# Editing a minibinder against a plant proteasome subunit

Target, 26S proteasome non-ATPase regulatory subunit 3 from Mesangiospermae (possibly one domain): MTQDVEMKEQPAPSNSVPSSSPSTLHHLKEIASLIETGAYDREARRILRAIRLTMALRRKLKASVLSSFLSFALTPGSEAFTRLSSYLPKEDENEMEVDTATSTAQPPAKHSLPELEIYCYLLVLIFLIDQKKYDEAKACSSASIARLKNLNRRTLDVLAARLYLYYSLCYELTGTLSEIRSNLLALHRIATLRHDELGQETLLNLLLRNYLHYNLYDQAEKLRSKAPRFEAHSNQQVSHGLLLSFSLNCKFHS

Starting binder, 88 residues: SKEMEEQLRETLRIVFELLAESPENLYYAMQDLPEEVADMIIRVLREDPELRERFRELVKGMPENAESPVIARIAEEVFGGLEEVRRQ

Predicted structure:
């Protein structure tokens, strides 16, 4: 074990700026492969892992990296490509540094994969939230929900649940959380009919959050009393629900 | 009330254990808490070093850009601020 002694390696004189790195784009392409294999094999765990890896990468996301990834993952000219690219600012100094694209685009299966398309919505949405572009984030999140309604694939359930969280968050951050209450109710009914247990639990928690945010305690209690008692589907949703339930108990404490 | 604070203490023990593998979700679990619940959390964490340290580890694992006024307030009152939490 020699890594304890670092006297041998001085930092070279830095004459290079840290690049917006091919390593970030490389990691996103690896995540795309994980999503593709998870979709083909119908393994939701791979898509959940893709989301976890994305969160580890979240701080490194830049507009130039995302633009390159969208060109890789989506069909140029598609509605998703056009919409998501429109949320990304162009960097004036970096426009001249676009690498020559390969003359042949070869991954047609990736360009048509719904799971990868929805992942791109999530990725751009996270970026917009982190850049505090909340109006664009609201629009992006609403578009992702609309796109999800046209798809019926169980491998999307994990991505959908995460998008519901950000959808509600975007409307909360802009002070318009009440505008989505009826849509959250409709999404919950759809999740119930599709037996999407993760979506059902997520949407119930978001509805409780909506009611509590506006001090609608009677409606929150009515929702809680009708909720079935199921085993937890994710630690995040159980944790969120426990704290919401405690908060509601406090409001009824005299 | 002390009964509510004991219920909260047990709730926090469960929540912090569940979130140990996914600390980025602390933001979503806590961002909607009323001020009176946040006040109770502050009191419980001041009195329970084990829960206080578990909370510190979760906050350290959160994305830096995840803004939560509730978490920031609790970190200020219990640790001296989010900067203090990250200092180790």
């Amino acid at each position: 074990m020699t890594q304890d002694v670092e006297m041998k390696e001085q930092p070279a004189p830095s004459n290079s700026v840290p690049s917006s790195s091919p390593s970030t784009l490389h990691h996103l392409k690896e995540i795309a492969s994980l999503i593709e294999t998870g979709a083909y094999d119908r393994e939701a765990r791979r898509i959940l892992r893709a989301i976890r890896l994305t969160m580890a990468l979240r701080r490194k996301l830049k507009a130039s990296v995302l633009s390159s990834f969208l060109s890789f993952a989506l069909t140029p000219g598609s509605e998703a490509f056009t919409r998501l690219s429109s949320y990304l600012p162009k960097e004036d100094e970096n426009e001249m540094e676009v690498d020559t694209a390969t003359s042949t685009a070869q991954p047609p299966a990736k360009h048509s994969l719904p799971e990868l398309e929805i992942y791109c919505y999530l990725l751009v949405l996270i970026f917009l939230i982190d850049q505090k572009k909340y109006d664009e984030a609201k629009a992006c999140s609403s578009a992702s929900i609309a796109r999800l309604k046209n798809l019926n694939r169980r491998t999307l359930d994990v991505l959908a649940a995460r998008l519901y969280l950000y959808y509600s968050l975007c409307y909360e951050l802009t002070g318009t959380l009440s505008e989505i209450r009826s849509n959250l109710l409709a999404l919950h009914r759809i999740a119930t009919l599709r037996h999407d247990e993760l979506g059902q639990e997520t949407l119930l928690n978001l509805l409780l959050r909506n009611y509590l945010h506006y001090n609608l305690y009677d409606q929150a209690e009515k929702l809680r009393s009708k909720a079935p008692r199921f085993e937890a589907h994710s630690n995040q949703q159980v944790s969120h629900g426990l704290l919401l339930s405690f908060s509601l108990n406090c409001k009824f404490h005299s | 009330s002390k009964e509510m604070e004991e219920q909260l203490r047990e709730t926090l023990r469960i929540v912090f254990e569940l979130l140990a593998e996914s600390p980025e979700n602390l933001y979503y679990a806590m961002q909607d808490l009323p001020e009176e619940v946040a006040d109770m959390i502050i009191r419980v964490l001041r009195e329970d070093p084990e829960l206080r340290e578990r909370f510190r580890e979760l906050v350290k694992g959160m994305p830096e850009n995840a803004e939560s006024p509730v978490i920031a307030r609790i970190a200020e009152e219990v640790f001296g601020g989010l900067e203090e939490v990250r200092r180790q």

The site is largely helical. Binder helices 1 and 3 meet a hydrophobic stretch of the target around L242, L243, F246 and C250. Helix 2 and the following loop lie near the target's L169, R162 and R209. Edits are always on the binder, and residues numbered above 88 belong to the target.

Every structure and effect here comes from computational modelling of the interface, not from measurement.

## 1. V37F, E67Q

With V37F and E67Q, predicted affinity falls, and the starting design remains the incumbent. On helix 3, V37 rests against the target's F246, S247 and C250, while the larger F37 loses C250. In a binder loop, neutral Q67 gives up the salt bridge to target K132. Either poor ring fit or the lost charge pair could be responsible.

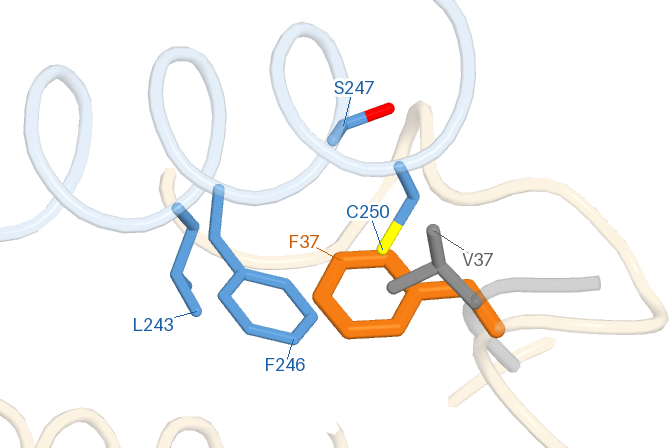
V37F beside target F246, S247 and C250, with the old side chain gray, the new one orange and target residues blue. Here and below, any dashes link polar atoms that lie close in one sampled model; the text follows the consensus of the predictions, so the two can differ.

## 2. Y27N, Q31F, D32K

Y27N, Q31F and D32K give a better predicted binder, which becomes the incumbent. Position 27 on helix 2 lets go of target L169, but F31 in the next loop covers L169 and L173 and forms a backbone hydrogen bond with R209. D32 lies against R209, whereas K32 grazes E172. Hydrophobic burial and a more suitable charge plausibly outweigh the losses, which include binder E67's salt bridge.

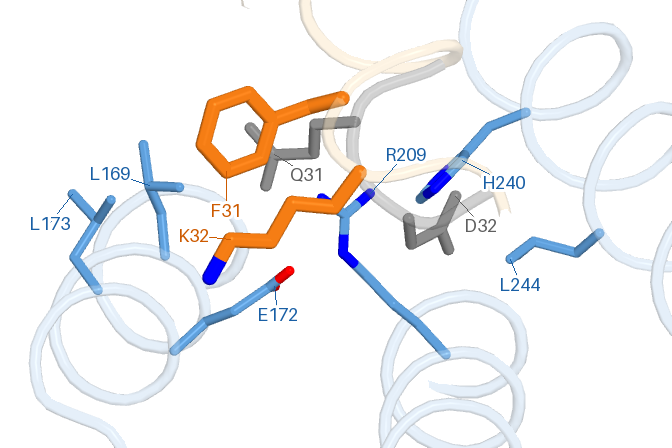
Q31F and D32K near target L169, E172, L173 and R209.

## 3. Q7N, L18E

The Q7N, L18E mutant is a poorer predicted binder than the incumbent and is dropped. Both edits loosen helix 1 contacts. N7 only brushes target F246, which Q7 leans on. L18 fits against the target's N235 and V238, with a backbone hydrogen bond to N235, while E18 loses that bond and hardly reaches either residue. A carboxylate probably replaces leucine's nonpolar surface poorly.

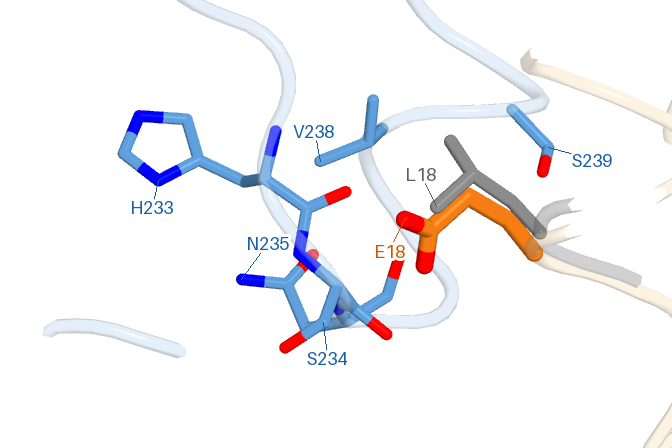
L18E beside target N235, V238 and S239.

## 4. L8W, V15R, Y28N

Predicted affinity falls sharply with L8W, V15R and Y28N, so the incumbent stays. Before the edits, L8 meets target F246, V15 sits among S239, L242 and L243, and Y28 contacts L165, R209 and H240. The mutant cannot be placed reliably on the target, leaving its contacts unknown. Crowding at 8, a buried charge at 15 and a missing ring at 28 are all possible causes.

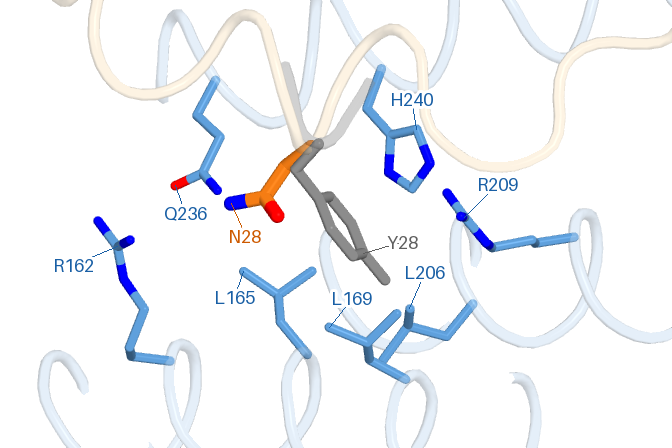
Y28N, with the mutant laid onto the incumbent's pose, near target L165, R209 and H240.

## 5. T11I, Y28F

T11I and Y28F raise predicted affinity, and both are carried forward. On helix 1, I11 keeps target L242 and adds F246. On helix 2, F28 retains the tyrosine's contacts, including the backbone hydrogen bond to R209, and adds L169. Binder N25 also gains a hydrogen bond to target R162. Each edit removes a hydroxyl beside hydrophobic residues, which may favor burial, though their contributions cannot be separated.

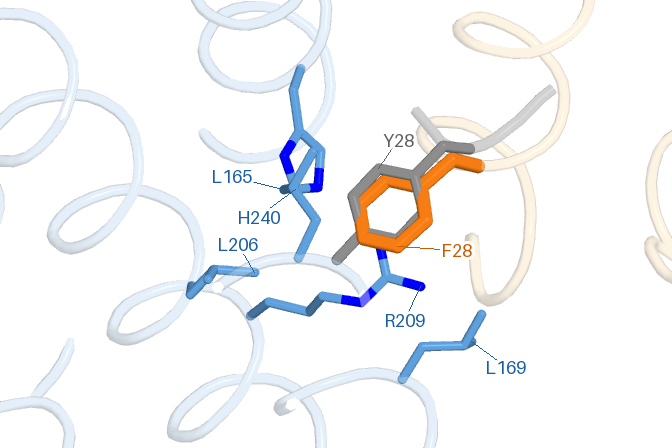
Y28F among target L165, L169, L206, R209 and H240.

## 6. I14A, V15M

Together, I14A and V15M make a much poorer predicted binder, and neither is kept. Shortening helix 1 residue 14 nearly removes its contact with target L242. M15 stays on S239 but trades L242 for L243. Both edits thus draw away from L242, suggesting that covering this leucine matters.

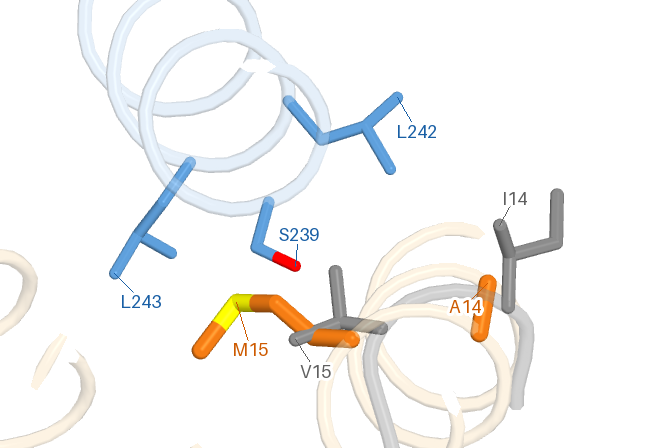
V15M and I14A facing target S239, L242 and L243.

## 7. M4V, N25E

M4V with N25E leaves predicted affinity about level, and the incumbent stands. Early in helix 1, M4 spans the target's F246, N249, C250 and H253, while the shorter V4 reaches only F246. On helix 2, E25 replaces hydrogen bonds to R162 and Q236 with a salt bridge to R162. An electrostatic gain may offset lost packing, or both effects may be small.

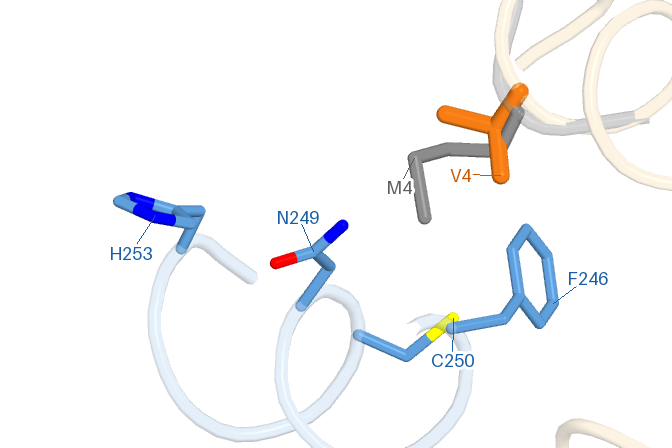
M4V near target F246, N249, C250 and H253.

## 8. L18E, F28Y

Under L18E and F28Y, predicted affinity falls steeply, and the mutant is set aside. E18 hydrogen-bonds to target N235 but loses V238. Restoring tyrosine at 28 drops the L169 contact, and binder N25 loses its bond to target R162. Added polarity seems unwelcome at one or both positions.

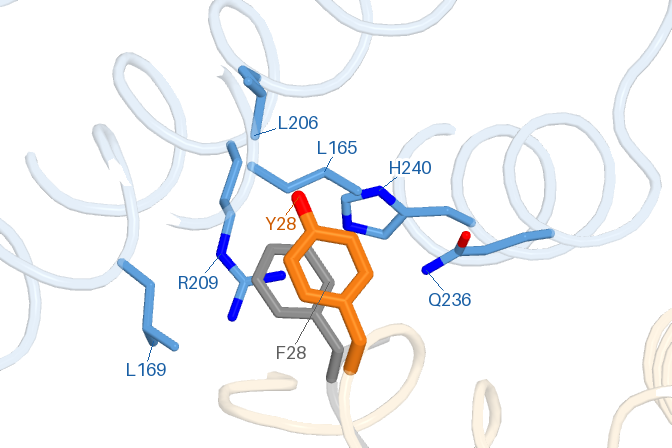
F28Y beside target L165, L169, R209 and H240.

## 9. N25Q, F28D

N25Q and F28D yield a poorer predicted binder, leaving the incumbent in place. Q25 still touches target Q236 but no longer hydrogen-bonds to it or to R162. Of the ring's partners, D28 keeps only L165, probably because aspartate is too small and polar for this space. On helix 1, I14 and V15 also lose target L242.

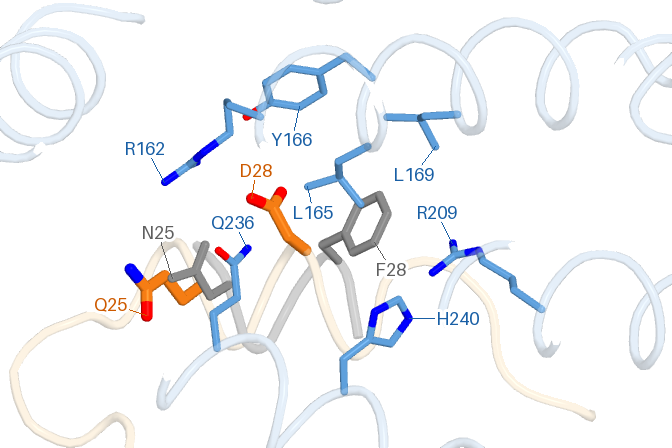
F28D and N25Q near target R162, L165, R209 and Q236.

## 10. F31Q, K32D

The reversions F31Q and K32D lower predicted affinity greatly and are discarded. In the loop, F31 lies against target L173, whereas Q31 merely skims L169. K32 contacts target E172, and D32 puts a negative charge beside that glutamate. Lost burial and charge repulsion are both likely costs, consistent with mutant 2.

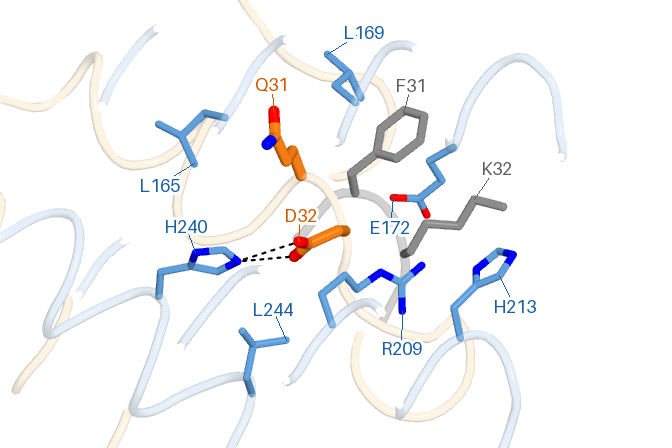
K32D and F31Q near target L169, E172 and R209.

## 11. Q7E, N25D

Predicted affinity rises with Q7E and N25D, making this mutant the incumbent. E7 rests on target F246 just as Q7 does. D25 turns the hydrogen bond with target R162 into a salt bridge and keeps the hydrogen bond to Q236, which the longer E25 and Q25 both lose. Adding charge at the same side-chain length is the more visible explanation, but Q7E may contribute.

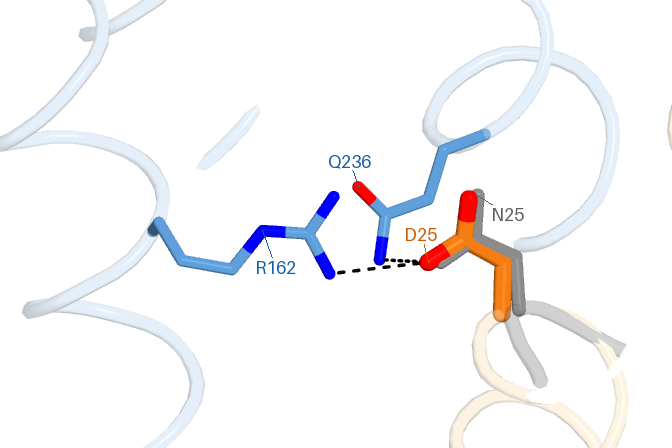
N25D with target R162 and Q236.

## 12. E7D, E36M

E7D and E36M make little difference to predicted affinity and are not adopted. The shorter D7 nearly loses target F246. On helix 3, E36 only grazes the target's C250, K251 and S254, while M36 settles against C250 and S254. The changes may cancel, or neither position may matter much.

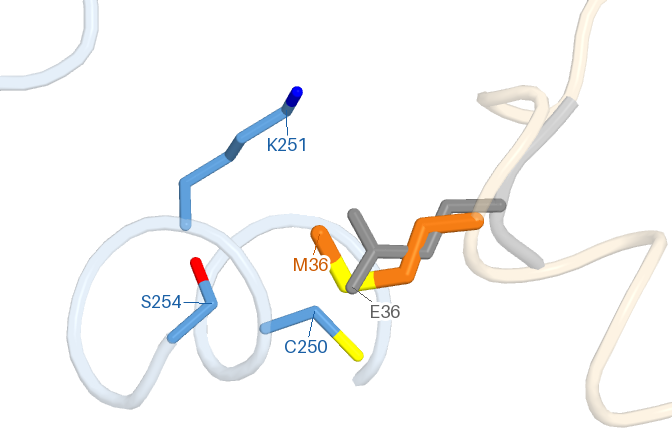
E36M beside target C250, K251 and S254.

## 13. V15I, L18E, M30F

A far poorer predicted binder results from V15I, L18E and M30F, so the incumbent holds. I15 keeps target S239 but loses L242 and L243, and E18 again loses V238. On helix 2, F30 makes fuller contact with L243 than M30 does. Any benefit there appears outweighed by the losses along helix 1.

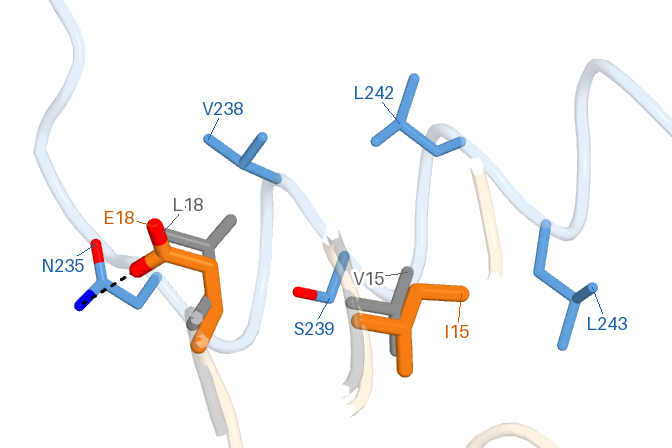
L18E and V15I facing target N235, V238, L242 and L243.

## 14. I14Y, E36I

Predicted affinity is essentially unchanged by I14Y and E36I, and the incumbent is retained. Y14 sits against target L242, which I14 touches only lightly in this incumbent, and I36 just brushes C250. Meanwhile binder M4 loses target H253, and V15 loses L243, possibly offsetting the new contact.

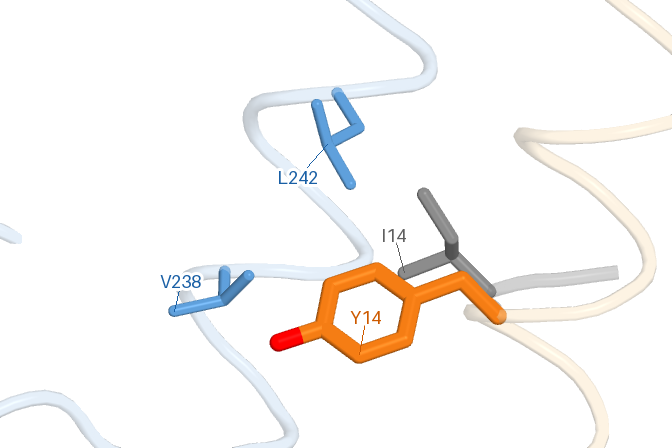
I14Y next to target V238 and L242.

## The final design

Best design overall: SKEMEEELREILRIVFELLAESPEDLNFAMFKLPEEVADMIIRVLREDPELRERFRELVKGMPENAESPVIARIAEEVFGGLEEVRRQ

This is mutant 11, carrying Q7E, T11I, N25D, Y27N, Y28F, Q31F and D32K. It is a far better predicted binder than the starting design, and its interface is modelled with confidence.

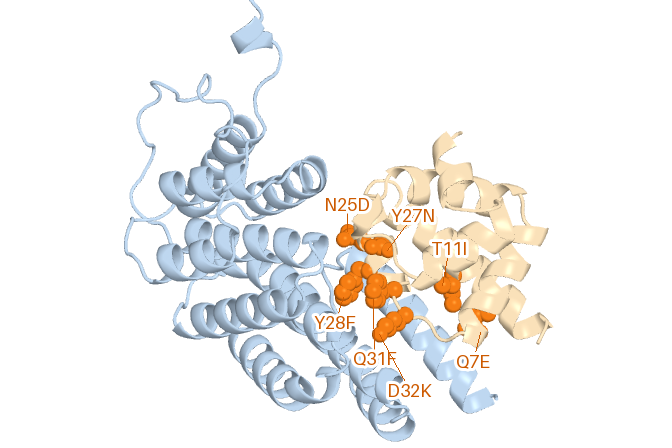
The final complex, with the target pale blue, the binder pale orange and side chains that differ from the start as orange spheres.

## What this target wants

The predictions favor hydrophobic cover along the target's V238 to H253 stretch. Binder M4, L8, I11, V37 and M40 gather around F246, V15 meets L242 and L243, and L18 covers V238. On the neighbouring patch, they favor phenylalanine at binder positions 28 and 31, against the target's L165, L169, L173 and L206. They also favor complementary charges: a short acid at 25 for target R162 and Q236, and lysine at 32 beside E172.

Predicted affinity is lower in mutants with glutamate at 18, residues larger than valine at 15, polar replacements for F28, a return to Q31 and D32, or phenylalanine at 37. Position 36 appears tolerant, and 14 accepts tyrosine. Because every mutant combines edits, each single-position preference remains an inference.